# Editing an antibody against a lumazine-binding protein

The target is a lumazine-binding protein from Sphingomonadales: MSEDAIRGVVAAYYHAMVAGDETALRQVFDPEARFQGWRDGSEVRRDLDAFVSMLQTPYDGQLREEWRIDLLDRTGPVAIVRVVDWFRGRYYTDYLTLTERNGAWTIVNKGFYAHDADAKGIDDLGSGA

The starting antibody Fv, with VH and VL each numbered sequentially: VH: QVQLVQSGAEVKKPGSSVKVSCKASGYDFTFPFISWVRQAPGQGLEWMGRIFPMFNLTNYAQKFQGRVTITADKSTSTAYMELSSLRSEDTAVYYCARQYDRGEYIDGLDYWGQGTTVTVSS VL: QSVLTQPPSASGTPGQRVTISCSGSSSKFASYRINWYQQLPGTAPKLLIYDNNKRPRGVPDRFSGSKSGTSASLAISGLQSEDEADYYCAAYDSSILEVVFGGGIKLTVL

Structure prediction before any mutation:
């Protein structure tokens, strides 16, 4: 079912990102994927190479895996997914765009918002206003 | 119906390796994790590691790091667990189990294989 | 020793309610989402409860789970002789990226 495939790719993205697994990340993202978002009032822009490179920097903080899909909406071979996840000391809200090509779904864009470092859980997150 | 069917019992000598298979059916094999759990005679359950079959993404318990290799073959819907440098303490029943992670907190191991007995003796 | 601690055994009589416990260190345990497994003699484990208190499809509502900051409980109401089994609590520990199991508790139905 297409929805299960999309959920699987999003799960692979999260677990590969937490692990810093470059090979897996390059399989889940389109090579020309863009990463744009806000952190502490400033816009951040990355391509896939920069995103993978940032993940190769060691993280010595406490490991934590926590995430949830809040929205999945598909029309034909295109989908959007909103994810809330913990990564390297903060919660993020991610807006992922996925497309299907040759029976495989890939992420072609990640928009994101880094929540304040003092957020206490997924259920505690505001809209950022 | 979801099924996980494992390969048959094995008797191995210390120092050798064992490779246990787990064939899945009744669902899309590529998306849920397959975890491997073992149980020594009269003992509790011990998680060894998992694989996300779509990309061969693995995590291993630290106790088994360097001795366990988990792989998946999407074309046959089969996961494998190989444990090397076997010792008598590795005598156990080895289970595969499916674990969904569907954008909620990690789900439990919802379907289990029947288990594969591995006996390590000289 | 195990991160999750269970007493080695418990007992109950048919028709009654029994509660099986699981505990751990306060800092790690508070963040856990607790799963419960039943293992009948000679069989693979079966998932009874996930995410502290949710039942998979097909598990009767006489099985219920709960969790506090330092302990979790599996309650079995209307106890039946076929409930005699080993019961394990478990959690995914995101700080080490591993599934951890309690030592298990043997439930005897008298």

Every structure and binding outcome here comes from prediction, and none has been measured.

## 1. VH G103R

VH G103, in CDR-H3, forms a backbone-to-backbone hydrogen bond with target I69. With arginine here, the predicted grip on the target loosens. The mutant has no reliable pose, but the loop may need glycine's small size or flexibility to lie against the target strand. The starting design remains the current lead.

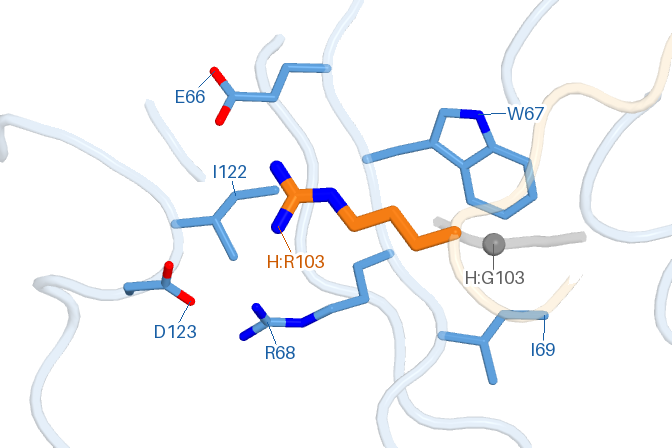
VH G103R laid onto the earlier pose near target W67, R68 and I69, with the old side chain gray, the new one orange and target residues blue. Each close-up shows one of several predicted models, with close polar atoms joined by dashes; the discussion ignores those that don't recur across predictions.

## 2. VH D101F

VH D101 hydrogen-bonds to target H15 and W67 and rests against the latter. The predicted effect of phenylalanine is to reduce binding. Its placement is uncertain, but its side chain cannot form those hydrogen bonds, which probably explains the loss.

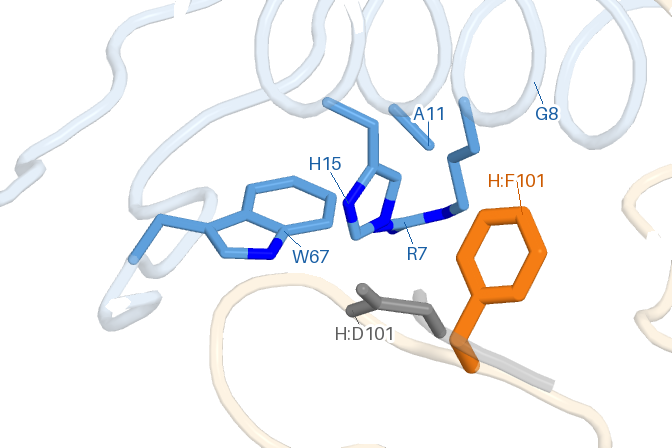
VH D101F beside target H15 and W67.

## 3. VL S94L

VL S94, in CDR-L3, lies against target R64 and E65 and hydrogen-bonds to the E65 backbone. Against the current lead, S94L is predicted to be equivalent. Leucine keeps the packing but loses that bond, while VH D101 loses its bond to target W67. Extra nonpolar surface may compensate. The edit is not kept.

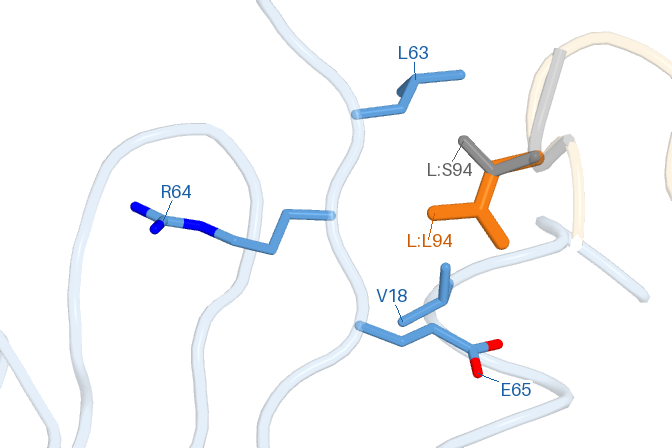
VL S94L near target R64 and E65, with the old binder laid onto the new pose.

## 4. VH F52L

VH F52, in CDR-H2, sits against A12 on a target helix. With leucine in its place, the modelled grip loosens. No dependable pose emerges, though covering a residue as small as alanine may take the reach of an aromatic ring.

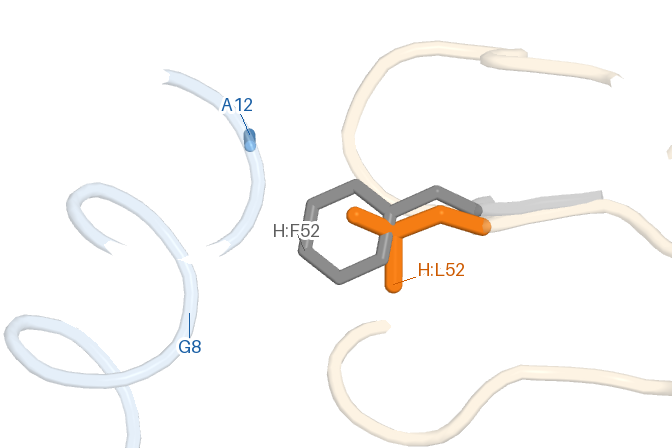
VH F52L beside target G8 and A12.

## 5. VH G103V

Valine now replaces VH G103, the backbone partner of target I69. The computed effect is to reduce binding, and the mutant cannot be placed with confidence. Since both a long charged residue and a short nonpolar one fare worse, glycine itself seems to matter.

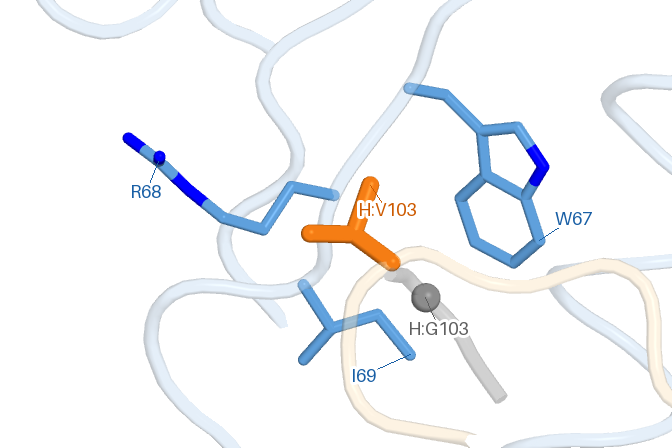
VH G103V laid onto the earlier pose near target W67, R68 and I69.

## 6. VL S94P

Proline replaces VL S94, which touches target R64 and E65. Compared with the current lead, predicted binding is stronger, and the edit is kept.

Proline rests on target R64 and bonds backbone to backbone with E65, perhaps with its ring holding the loop in a suitable shape. VH F52 also reaches target H15, and VH E104 gains a salt bridge with target R7. Less favorably, VL Y92 loses its hydrogen bond to target E65, and VL R33 nears the similarly positive target R68.

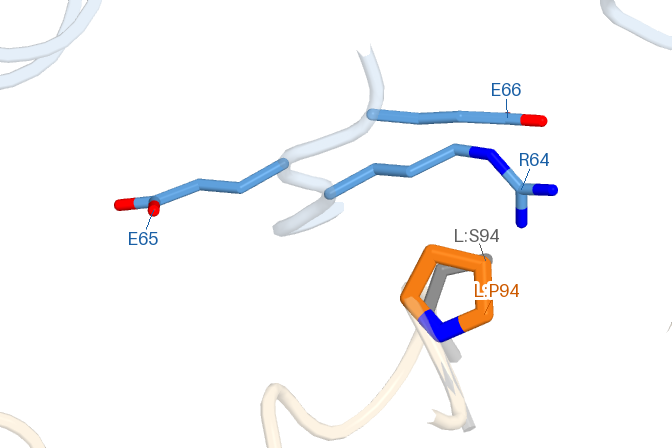
VL S94P near target R64, E65 and E66, with the old binder laid onto the new pose.

## 7. VL Y92F

VL Y92 now only grazes target E65, and Y92F removes its hydroxyl. The predicted grip tightens greatly, making this the current lead. The ring settles against target E65, and VH M54 meets target A12. A hydroxyl that has lost its partner may be costly to bury, which would favor phenylalanine.

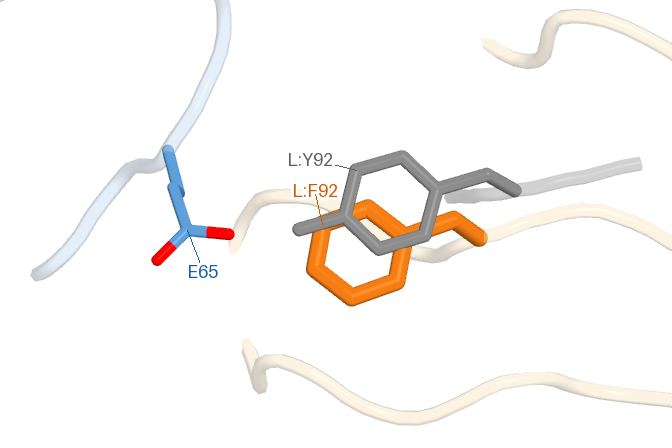
VL Y92F beside target E65.

## 8. VH R50M

VH R50, in CDR-H2, forms a salt bridge with target E65. Substituting methionine is predicted to reduce binding sharply, and no trustworthy pose remains. Methionine is long but uncharged, so the missing charge pair is the likely cause.

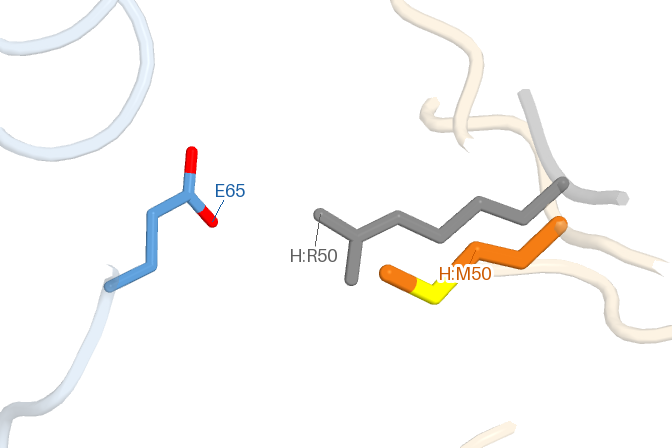
VH R50M beside target E65.

## 9. VH F31W

In the current lead, VH F31 of CDR-H1 covers target G8, V9 and A12. F31W comes out equivalent in predicted binding. Tryptophan contacts only G8, so its extra bulk appears to add nothing on this helix face. Phenylalanine stays.

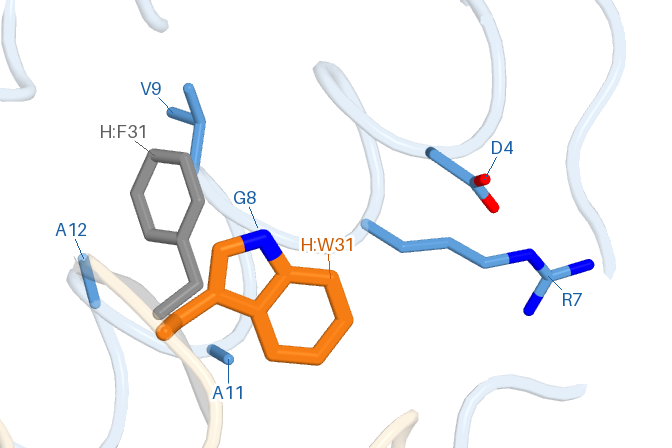
VH F31W near target G8, V9 and A12.

## 10. VH F31R and VL P94H

Two residues change together: VH F31, which covers target G8, V9 and A12, and VL P94, which meets target R64 and the E65 backbone. The modelled grip loosens greatly.

The pose shifts, leaving arginine just brushing target D4, R7 and G8. Histidine bonds to the target E65 backbone but loses the R64 packing, and VL F92 parts from E65. Lost packing in both patches is a plausible cause, though neither edit can be blamed alone. Both are dropped.

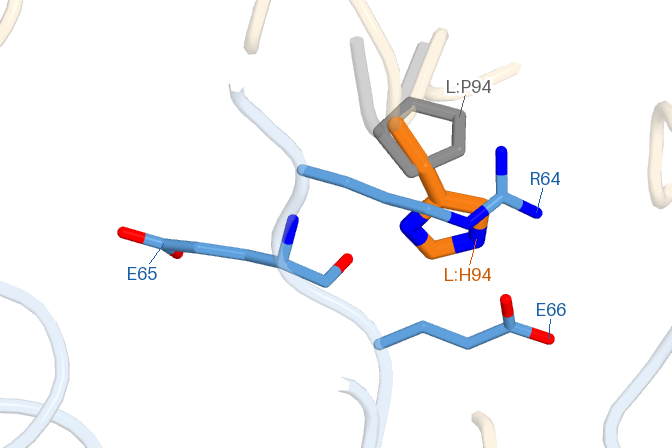
VL P94H near target R64, E65 and E66.

## 11. VH R102K

VH R102 leans against target R7. Changing it to lysine does essentially nothing to predicted binding. Lysine keeps that contact, bonds to R7 through its backbone and forms a salt bridge with target D4, while VH Y105 meets target R68. These added contacts do not explain the flat result, and the edit is set aside.

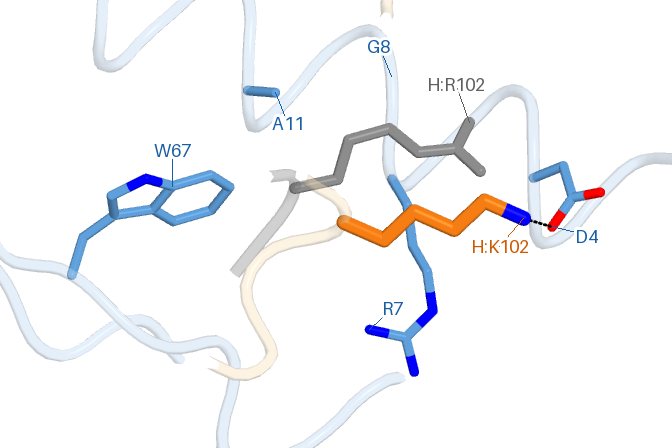
VH R102K near target D4 and R7.

## 12. VH R102S

The same VH R102, resting on target R7, shrinks to serine. Against the current lead, predicted binding is equivalent. Serine only skims target W67 and I69, suggesting that a long positive side chain is dispensable here. The current lead is unchanged.

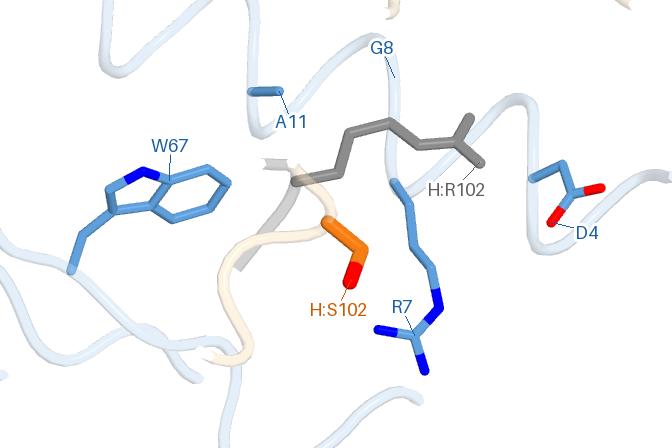
VH R102S near target R7 and W67.

## 13. VH P32K

VH P32, in CDR-H1, has no consistent contact with the target. With lysine there, the predicted grip tightens, and the edit carries forward. Lysine forms a salt bridge with target D4, the likely source of the gain. VH M54 also reaches target Q27, and VH F55 reaches target H15.

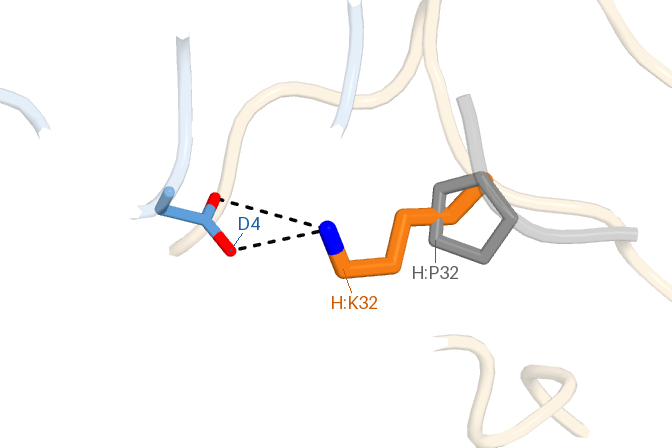
VH P32K beside target D4.

## 14. VH L57Y

VH L57, in CDR-H2, makes only glancing contact with target H15 and A19. The computed effect of tyrosine is to improve binding, so it joins the current lead.

The longer side chain lies against target H15, A19 and E65 and hydrogen-bonds to E65, while VH M54 adds target A24. These gains apparently outweigh VL F92 losing its E65 contact and VH D101 nearing the similarly negative target D4.

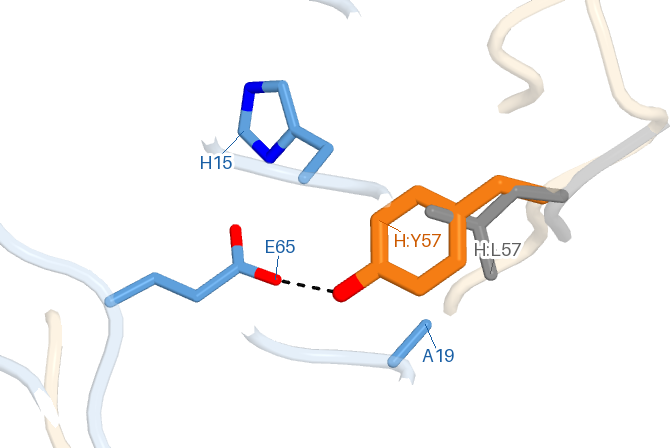
VH L57Y near target H15, A19 and E65.

## 15. VH Y100D and VH R102S

VH Y100 has no lasting target contact, and VH R102 by now only brushes target R7. Against the current lead, the double mutant is predicted to bind more strongly, and both edits are kept.

Serine nestles against target R7 and W67, forming backbone-mediated hydrogen bonds with R7. VH D101 bonds to target H15, rests on W67 and escapes D4, while VH F52 regains H15. However, VH D100 sits near the negative target D4, and VL R33 loses a salt bridge with target D123. The loop may seat better overall. R102S was neutral in an earlier background and Y100D is untested alone, so the credit belongs to the pair.

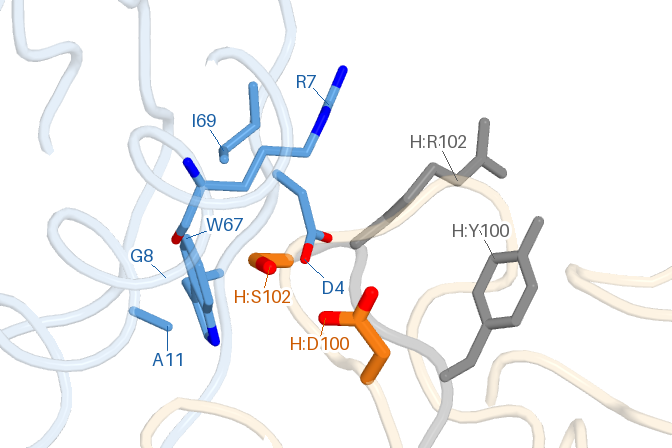
VH Y100D and R102S near target D4, R7 and W67.

## 16. VH K32F

Phenylalanine replaces VH K32, the salt-bridge partner of target D4. The predicted grip loosens, so lysine stays. Like the original proline, phenylalanine finds no stable contact, supporting the idea that this position contributes through charge.

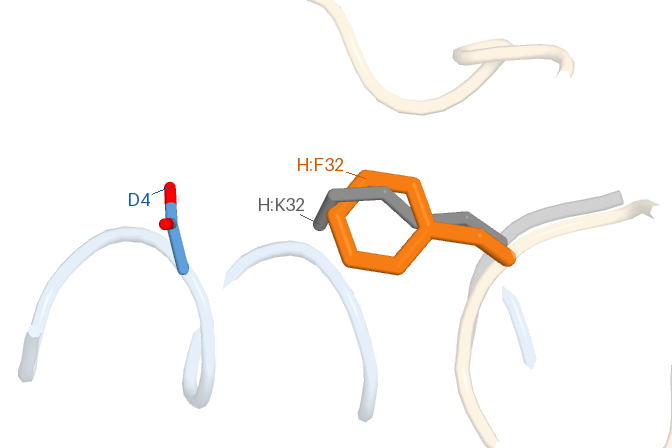
VH K32F beside target D4.

## What this target wants from a binder

The best design is mutant 15, predicted to bind far better than the start. It carries VH P32K, L57Y, Y100D and R102S, with VL Y92F and S94P.

Its sequence: VH: QVQLVQSGAEVKKPGSSVKVSCKASGYDFTFKFISWVRQAPGQGLEWMGRIFPMFNYTNYAQKFQGRVTITADKSTSTAYMELSSLRSEDTAVYYCARQDDSGEYIDGLDYWGQGTTVTVSS VL: QSVLTQPPSASGTPGQRVTISCSGSSSKFASYRINWYQQLPGTAPKLLIYDNNKRPRGVPDRFSGSKSGTSASLAISGLQSEDEADYYCAAFDPSILEVVFGGGIKLTVL

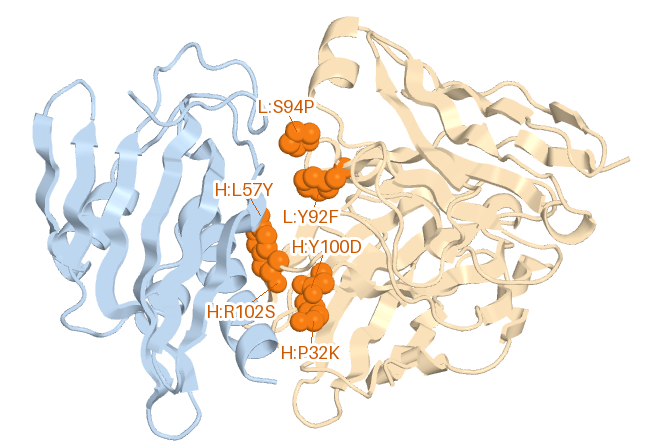
The final complex, with the target pale blue, the binder pale orange and side chains that differ from the start as orange spheres.

The predictions favor broad nonpolar side chains over the target's alanine-rich helices, supplied by VH F31, F52, M54 and F55. VH Y57 extends that cover and adds a hydrogen bond. They also favor positive partners for exposed acids: VH R50 for target E65, and VH K32 for target D4.

In CDR-H3, the preferred residues are aspartate at VH 101, bonding to target H15 and W67, and glycine at VH 103. VH 102 tolerates arginine, lysine or serine, with serine favored alongside VH D100. In CDR-L3, the predictions prefer proline at VL 94 against the target's R64–E65 loop, together with phenylalanine at VL 92, although that ring's direct contact does not persist.

They argue against neutralizing VH K32, R50 or D101, trimming VH F52 to leucine, adding bulk at VH G103, or combining VH F31R with VL P94H.